# Fitting a minibinder to a Hyphomicrobiales transmembrane protein

A site that mixes hydrophobic side chains with charged groups and exposed backbone poses a chemical problem: a binder must cover the oily surface without leaving polar atoms cut off from both water and a partner. Here the site spans helices and loops of a transmembrane protein from Hyphomicrobiales, and the binder is a helical miniprotein of 71 residues.

The target, possibly one domain of the full protein: MTQLEYDNIFEAITGDPIEAADLTLRSDLVNTLVAIFKERGWKNADIGAALDIPQSRVSELVRGKIAVLSVQKLFGYLAVLGYRFKPSLDGNHHVVCRVEEKQKEAA

The starting binder: PLFEAARLIRKLGKEGGLSEEMAEKIIEKLAEHPSPIQFKILIALYVLQAEKNPEKKKMALEVLLVYLERQ

Predicted structure:
């Protein structure tokens, strides 16, 4: 297997597996949030109102500036939008992560 | 995101000693992908900016081309 075949570009960039996992999760969460915003037709003003954050924070989020976006903050944004993640160990001893609660906060 | 990603690829390529021809090839391949892929790559390029080792920078850009070819 060559070093040029990565499933995860962050593993290629960093030599620390914990840092690579953190960056990967931040990237995945940001991409998910941006996809939700696009699906809902939200502009930056809509995003700021929905998440109750200033436009400077919205700009960081939509530009993908993950250096200032913790996993905790990104999960928090998803929770505000009605998406909660529930990690657990299932009956077959596999770690699973369920997404609970479809959006309940209709206008 | 393509214009910002292209700027970063050129900048980081120069810093890593990647040929201009290879940098432009990466940019051309990225342009063939839809906006969500371009955004994912832009995020990775922002992370790569913090890398100080020129050889790791070059290698990451080469990996990026392989990744884009496989998508």
């Amino acid at each position: 297997m060559t070093q040029l075949e990565y499933d995860n570009i962050f593993e290629a960039i960093t030599g620390d597996p914990i840092e690579a996992a953190d960056l990967t999760l931040r990237s995945d969460l940001v991409n998910t949030l941006v996809a939700i915003f696009k699906e809902r037709g939200w502009k930056n003003a809509d995003i700021g109102a929905a998440l109750d954050i200033p436009q400077s924070r919205v700009s960081e989020l939509v530009r993908g500036k993950i250096a200032v976006l913790s996993v905790q903050k990104l999960f928090g944004y998803l929770a505000v939008l009605g998406y909660r993640f529930k990690p657990s160990l299932d009956g077959n001893h596999h770690v699973v992560c369920r997404v609970e609660e479809k959006q309940k906060e209709a206008a | 995101p393509l214009f910002e990603a292209a700027r970063l690829i050129r900048k980081l390529g120069k810093e890593g000693g990647l040929s201009e021809e290879m940098a432009e090839k990466i940019i051309e391949k990225l342009a063939e992908h839809p906006s969500p892929i371009q955004f994912k790559i832009l995020i990775a390029l922002y992370v790569l900016q913090a890398e100080k080792n020129p050889e790791k920078k070059k290698m990451a850009l080469e990996v990026l081309l392989v990744y884009l070819e496989r998508q």

All structures and binding effects here are inferred by computation rather than measured. Each candidate makes its edits to the parent sequence, meaning the best binder so far.

## 1. Leu48Tyr and Ala60Phe

Do Leu48Tyr and Ala60Phe together raise binding?

They don't; they are predicted to lower it. In the parent sequence, Leu48 on helix 3 rests against target Ile13, which Ala60 on helix 4 only grazes. The candidate cannot be placed reliably on the target. Two aromatic rings may crowd the same isoleucine, but neither edit can be blamed alone. Both are dropped.

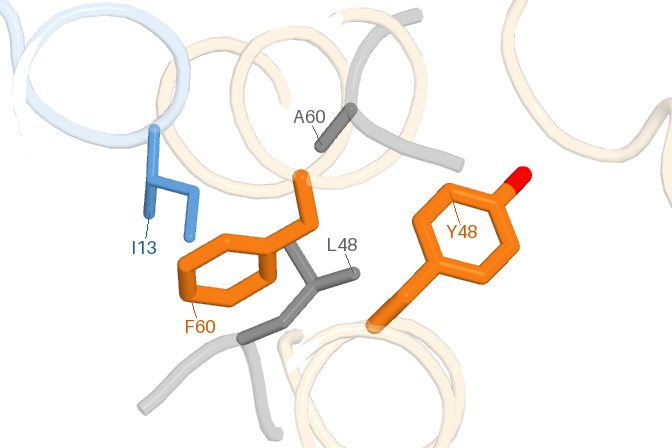
Ala60Phe and Leu48Tyr are overlaid on the parent pose near target Ile13, with old side chains gray, new ones orange and target residues blue. Dashes in these pictures mark polar contacts in a single prediction; a bond that most other predictions lack is treated as absent in the text.

## 2. Glu51Met

Should Glu51Met go into affinity maturation?

No; it is predicted to undermine binding. Binder Glu51 lies in a loop and has no lasting contact with the target, yet the methionine version has no dependable bound structure. The contacts do not explain the loss.

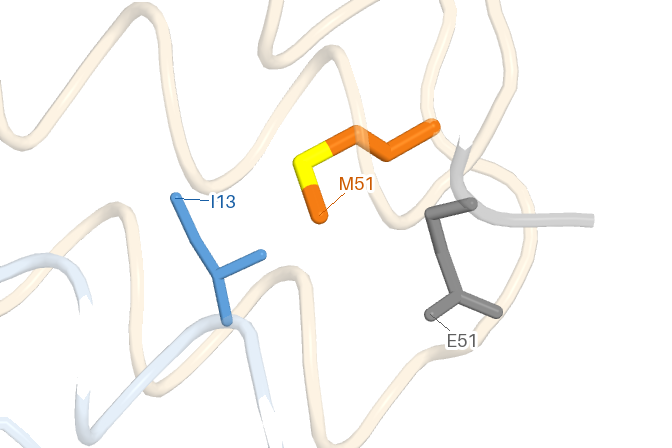
Glu51Met is overlaid on the parent pose, with target Ile13.

## 3. Lys40Gln

Does the Lys40Gln candidate bind more tightly or more loosely than the parent sequence?

Neither; it is expected to bind about as well. Lysine and glutamine at this helix 3 position both just brush target Asn31, so the positive charge seems to matter little in this setting. Lys40 stays.

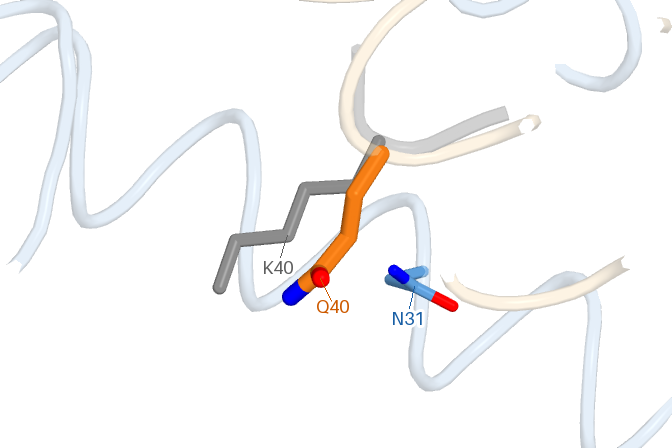
Lys40Gln is shown beside target Asn31.

## 4. Phe39Asp and Tyr46Asp

Which way does affinity move with Phe39Asp and Tyr46Asp?

Downward, by prediction, and the pair is set aside. On helix 3, Phe39 covers target Val30, Asn31, Val34, Val62, Arg63 and Gly64, while binder Tyr46 leans on target Lys65. With both aspartates, no convincing complex emerges. Replacing a broadly packed ring with a small charged group at 39 is a plausible cause, although this candidate does not separate the edits.

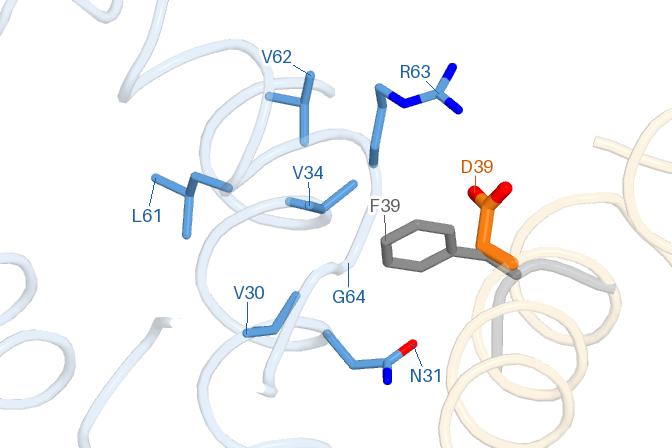
Phe39Asp is overlaid on the parent pose among target residues including Val30, Val34, Val62 and Arg63.

## 5. Ala60Val

Does Ala60Val raise binding?

It does, by a large predicted margin. Where alanine on helix 4 hardly reaches target Ile13, valine sits against both Ala12 and Ile13 of the target. Binder Val47 and Lys56 also come to touch that isoleucine, and Lys56 forms a hydrogen bond to its backbone, although binder Leu48 loses contact with it.

Valine's extra methyl groups probably fill a small hydrophobic gap and help its neighbors settle. The edit enters the parent sequence.

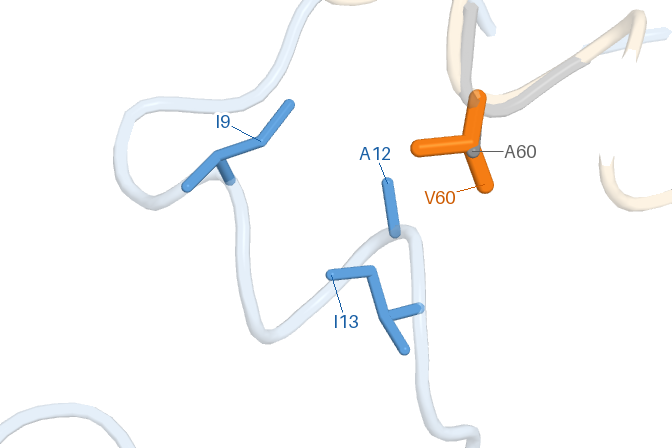
Ala60Val is shown with target Ile9, Ala12 and Ile13.

## 6. Lys56Tyr

Should Lys56Tyr be carried forward?

No; it severely weakens computed binding. Lys56 on helix 4 lies against target Ile13 and hydrogen-bonds to its backbone, whereas the tyrosine candidate finds no trustworthy placement. Lysine offers a flexible carbon chain tipped with a hydrogen-bond donor, and a rigid phenol probably cannot do both jobs in the same space.

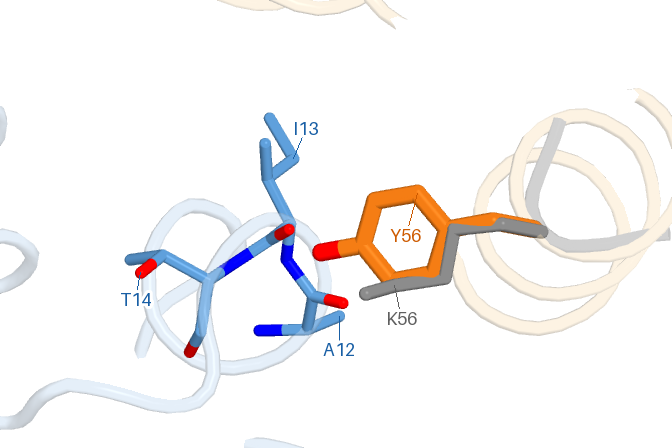
Lys56Tyr is overlaid on the parent pose near target Ala12, Ile13 and Thr14.

## 7. Ala44Leu

Is binding tighter or looser with Ala44Leu?

Much looser, according to the prediction. The methyl group of Ala44, on helix 3, fits against target Ile9 and Phe10. With leucine, the binder's position on the target becomes uncertain. Leucine's particular shape may suit this spot poorly, but there is no reliable structure to show how. Ala44 stays.

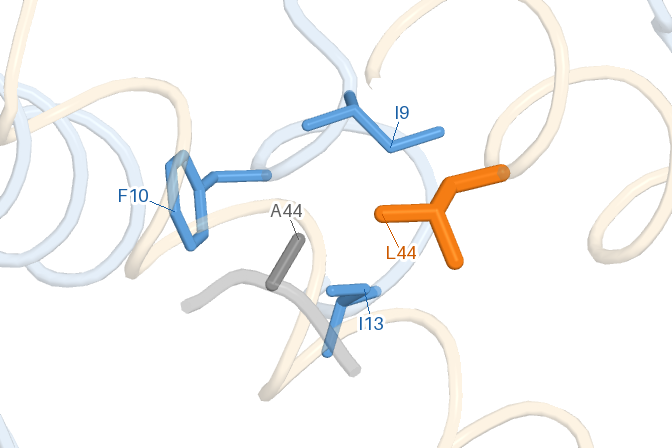
Ala44Leu is overlaid on the parent pose near target Ile9, Phe10 and Ile13.

## 8. Ile43Met

In which direction does Ile43Met move affinity?

Upward, in the model. Both side chains reach from helix 3 to target Ser27, Val30, Gly64 and Ile66. Elsewhere, binder Lys40 gains a salt bridge to target Asp28, while binder Ala44 and Val47 let go of target Ile9 and Ile13, respectively.

Because position 43 keeps the same partners, the gain may come from a better fit of the flexible, unbranched, nonpolar chain, from the new salt bridge, or from both. Met43 joins the parent sequence.

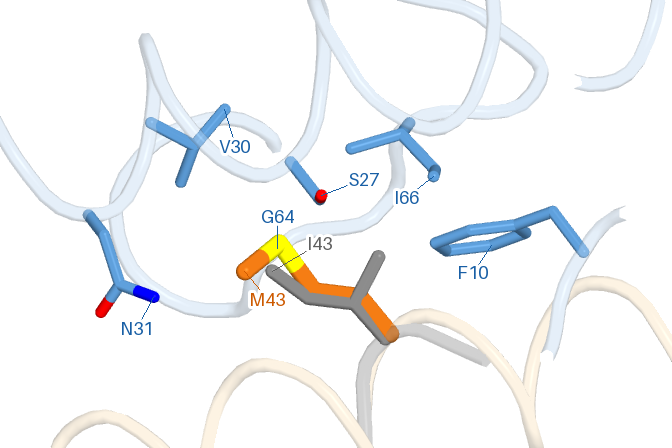
Ile43Met is shown among target residues including Ser27, Val30, Gly64 and Ile66.

## 9. Ala44Ile

Does Ala44Ile strengthen binding?

It doesn't; predicted binding falls. Alanine now touches only target Phe10, and isoleucine adds target Ile9. Binder Met43 gains target Asn31 and binder Val47 gains target Phe10 and Ile13, but binder Arg70 loses its hydrogen bond to the backbone of target Tyr6. The added packing does not improve the design, and the contacts give no clear reason. Alanine is retained.

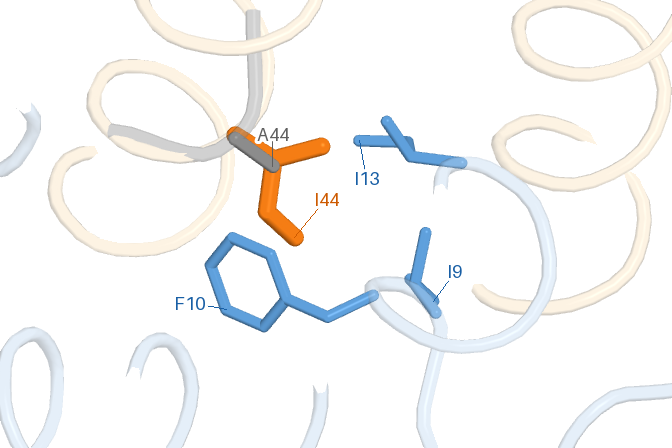
Ala44Ile is shown with target Ile9, Phe10 and Ile13.

## 10. Val47Leu and Tyr67Arg

Do Val47Leu and Tyr67Arg belong in affinity maturation?

They are optional; predicted binding is about the same. On helix 3, Leu47 keeps valine's contacts with target Leu23 and Ile66 and extends to target Phe10, Ile13 and Ala67. On helix 4, the change to Arg67 trades target Asp7 for Glu5, and binder Arg70 again loses its bond to the target backbone. The edits may offset each other, or each may matter little. Neither is kept.

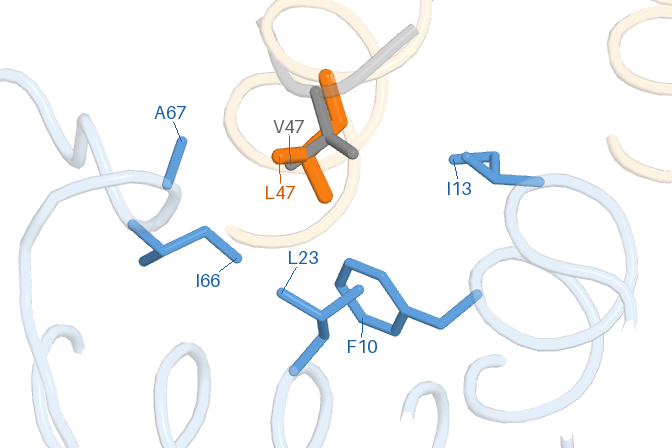
Val47Leu is shown with target Phe10, Ile13, Leu23, Ile66 and Ala67.

## 11. Leu64Val

Does Leu64Val tighten or loosen the binder's hold?

Neither; computed binding is comparable. Leu64 on helix 4 sits against target Ile9, which the shorter valine scarcely reaches. Full contact here therefore seems dispensable. The parent sequence keeps leucine.

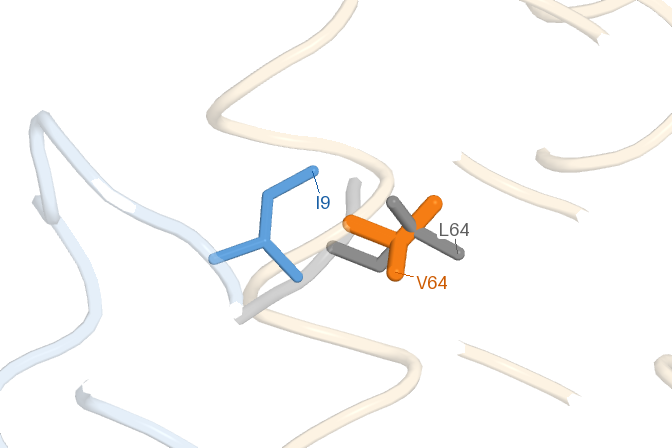
Leu64Val is shown beside target Ile9.

## 12. Val66Asn

Where does affinity go with Val66Asn?

Nowhere much; it is predicted to stay put. Val66 on helix 4 meets Leu4 in a target loop, while asparagine only skims target Leu4 and Glu5. That a polar amide can stand in suggests this hydrophobic contact contributes little. Val66 remains.

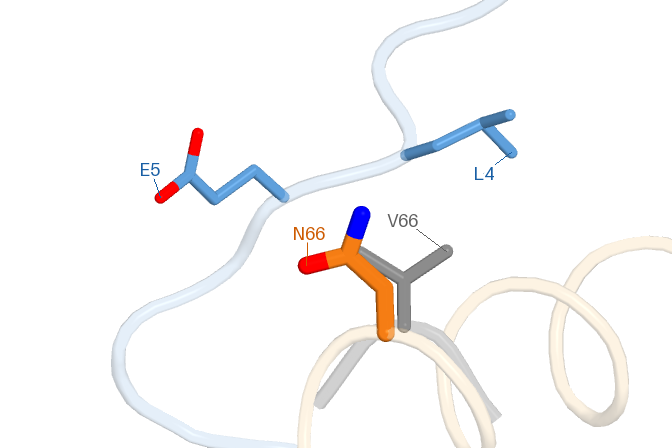
Val66Asn is shown with target Leu4 and Glu5.

## 13. Glu4Gln

Does Glu4Gln improve binding?

It doesn't; modelled binding is flat. Neither glutamate nor glutamine at this helix 1 position holds a steady contact with the target, which is consistent with the charge making little difference. The edit is not adopted.

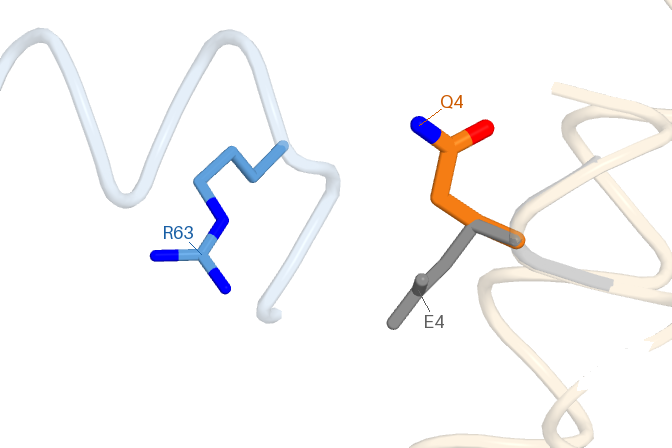
Glu4Gln is shown with target Arg63.

## 14. Met43Arg

Should Met43Arg enter the parent sequence?

No; it is expected to weaken binding. Arginine keeps methionine's partners and adds a hydrogen bond to target Ser27, and binder Glu4 gains a salt bridge to target Arg63. However, binder Phe39 pulls away from target Val30 and Val34, and the backbone of binder Pro36 loses its hydrogen bond to target Asn31.

Accommodating a long, charged side chain in this partly hydrophobic spot seems to cost the neighbors more than the new polar bonds repay.

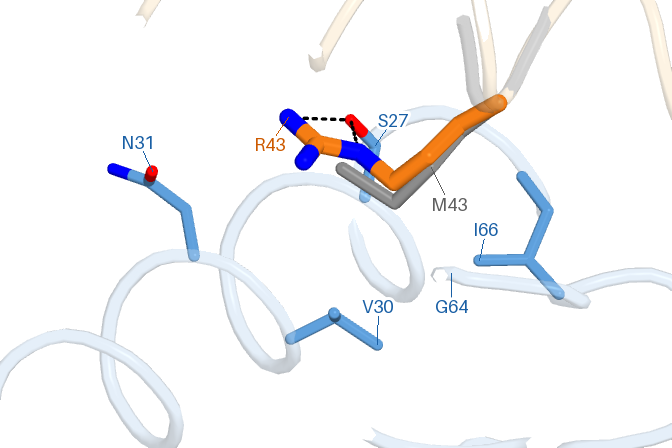
Met43Arg is shown with target Ser27, Val30, Asn31, Gly64 and Ile66.

## 15. Ala44Phe

Does the Ala44Phe candidate hold the target more tightly or more loosely?

Neither; it is predicted to bind about as well. The ring keeps alanine's contact with target Phe10 and adds target Ile9 and Ile13. Binder Val47 and Leu48 also reach target Ile13, while binder Val60 loses it.

Since phenylalanine is tolerated where leucine and isoleucine are not, size alone cannot explain position 44. A flat ring may fit where branched aliphatic chains do not, though leucine is tested in a different parent sequence. Ala44 stays.

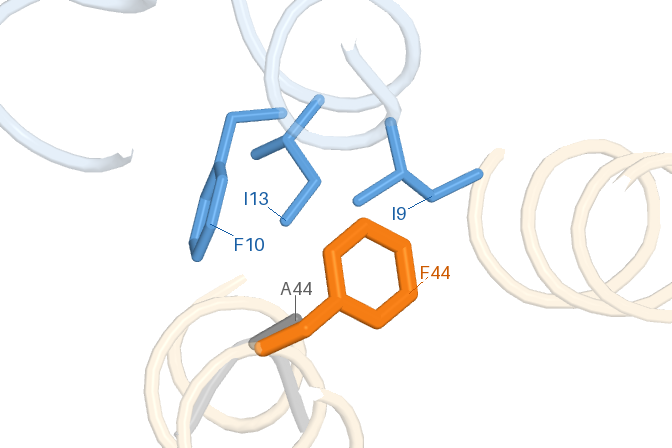
Ala44Phe is shown with target Ile9, Phe10 and Ile13.

## 16. Tyr46Asp and Val63Trp

Which way do Tyr46Asp and Val63Trp move affinity?

Upward, by prediction. On helix 3, Asp46 keeps tyrosine's contact with target Lys65 and adds a salt bridge to it. On helix 4, Trp63 retains valine's contacts with target Leu4, Tyr6 and Ala12, spreads onto target Asn8 and Ile9, and hydrogen-bonds to the backbone of target Tyr6. Binder Ile41 and Ala44 gain target Ile9, and binder Leu48 regains target Ile13, while binder Arg70 gives up its polar links to target Tyr6 and Asp7.

Charge pairing and wider coverage are both plausible benefits, but neither edit is isolated. Both are carried forward. Their success also points toward Phe39Asp as the likelier trouble in candidate 4.

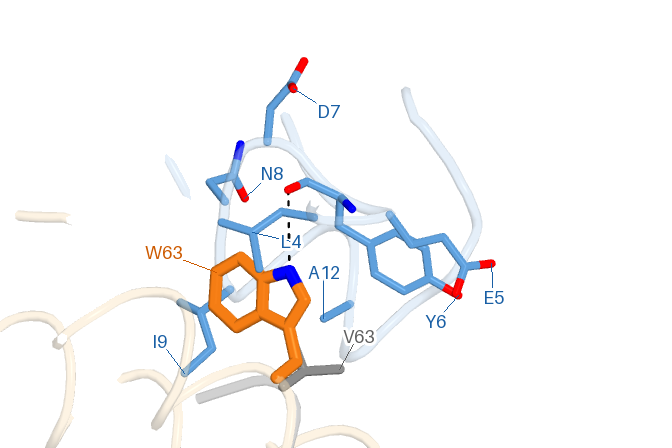
Val63Trp is shown with target residues including Leu4, Tyr6, Asn8, Ile9 and Ala12.

## 17. Ile41Met

Does Ile41Met raise binding?

It doesn't; computed binding is level. Either side chain reaches from helix 3 to target Ile9, suggesting that this contact accepts more than one nonpolar shape. Ile41 is retained.

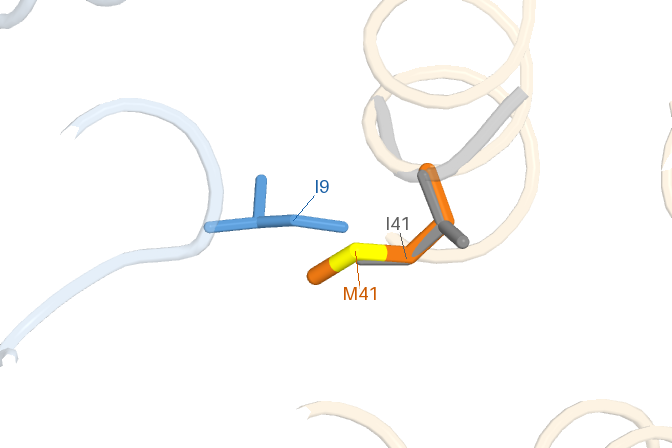
Ile41Met is shown beside target Ile9.

## 18. Leu64Tyr

Is Leu64Tyr worth taking into affinity maturation?

No; it is predicted to impair binding. Tyrosine keeps leucine's contact with target Ile9 and adds a hydrogen bond to its backbone, and binder Lys40 and Tyr67 also close in on that residue. Meanwhile, binder Met59 leaves target Tyr6, binder Trp63 loses its hydrogen bond, and binder Val66 leaves target Leu4. Given that the smaller valine is tolerated at 64, the bulky ring may be prying helix 4 from the target's N-terminal loop.

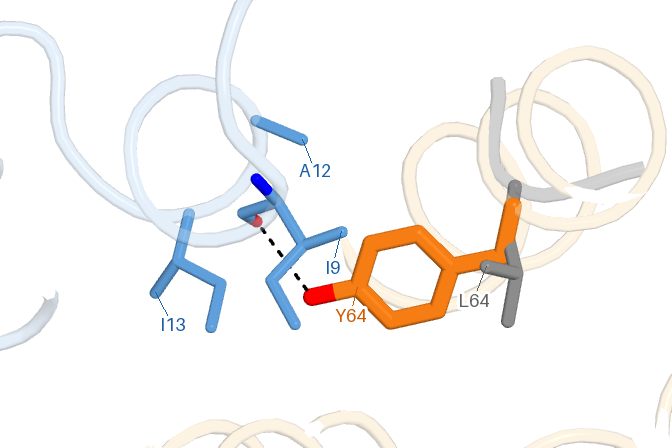
Leu64Tyr is shown with target Ile9, Ala12 and Ile13.

## 19. Trp63Phe

Is binding tighter or looser with Trp63Phe?

Neither; it is expected to be similar. Phenylalanine covers the same target residues as tryptophan but cannot donate the hydrogen bond to the backbone of target Tyr6. Binder Ile41 also loses touch with target Ile9. Whatever position 63 contributes thus seems to depend more on packing than on that bond. Trp63 stays.

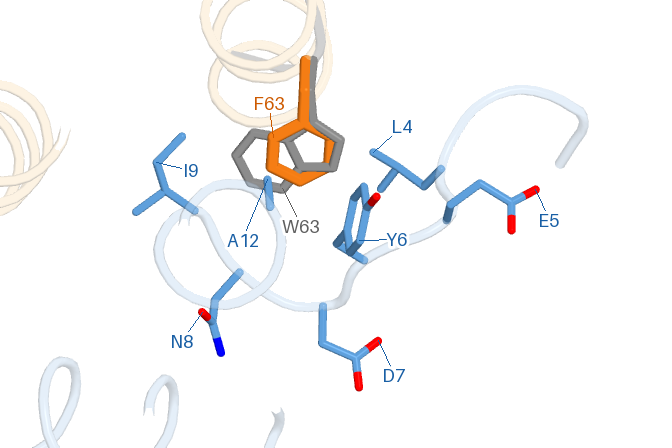
Trp63Phe is shown with target residues including Leu4, Tyr6, Asn8, Ile9 and Ala12.

## What this target wants from a binder

The best design carries Ile43Met, Tyr46Asp, Ala60Val and Val63Trp. Its interface is modelled with confidence, and it is predicted to bind far better than the starting binder.

Its sequence: PLFEAARLIRKLGKEGGLSEEMAEKIIEKLAEHPSPIQFKILMALDVLQAEKNPEKKKMVLEWLLVYLERQ

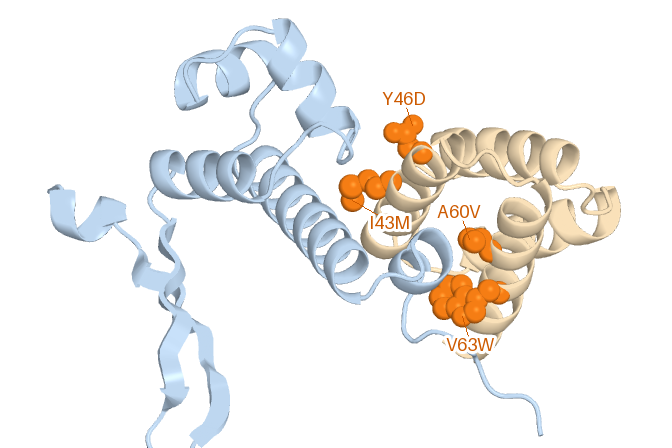
The whole final complex is shown with the target pale blue, the binder pale orange and the side chains that differ from the start as orange spheres.

The predictions favor a closely fitted hydrophobic face on binder helices 3 and 4. The clearest preferences surround target Ile13: a compact valine at binder position 60, and a lysine at 56 that can reach the target backbone. Around target Val30, they favor a flexible, uncharged methionine at binder position 43 and probably the phenylalanine at 39. They also favor, as a pair, an aspartate at 46 facing target Lys65 and an aromatic residue at 63, where tryptophan and phenylalanine do about equally well. Alanine suffices at 44, and binder positions 4, 40, 41 and 66 tolerate the edits tried.

The predictions argue against leucine or isoleucine at 44, arginine at 43, tyrosine at 56 or 64, methionine at 51, aromatic rings at 48 and 60 together, and probably aspartate at 39. They favor judging each side chain together with its neighbors, since a new hydrogen bond can come at the expense of packing elsewhere.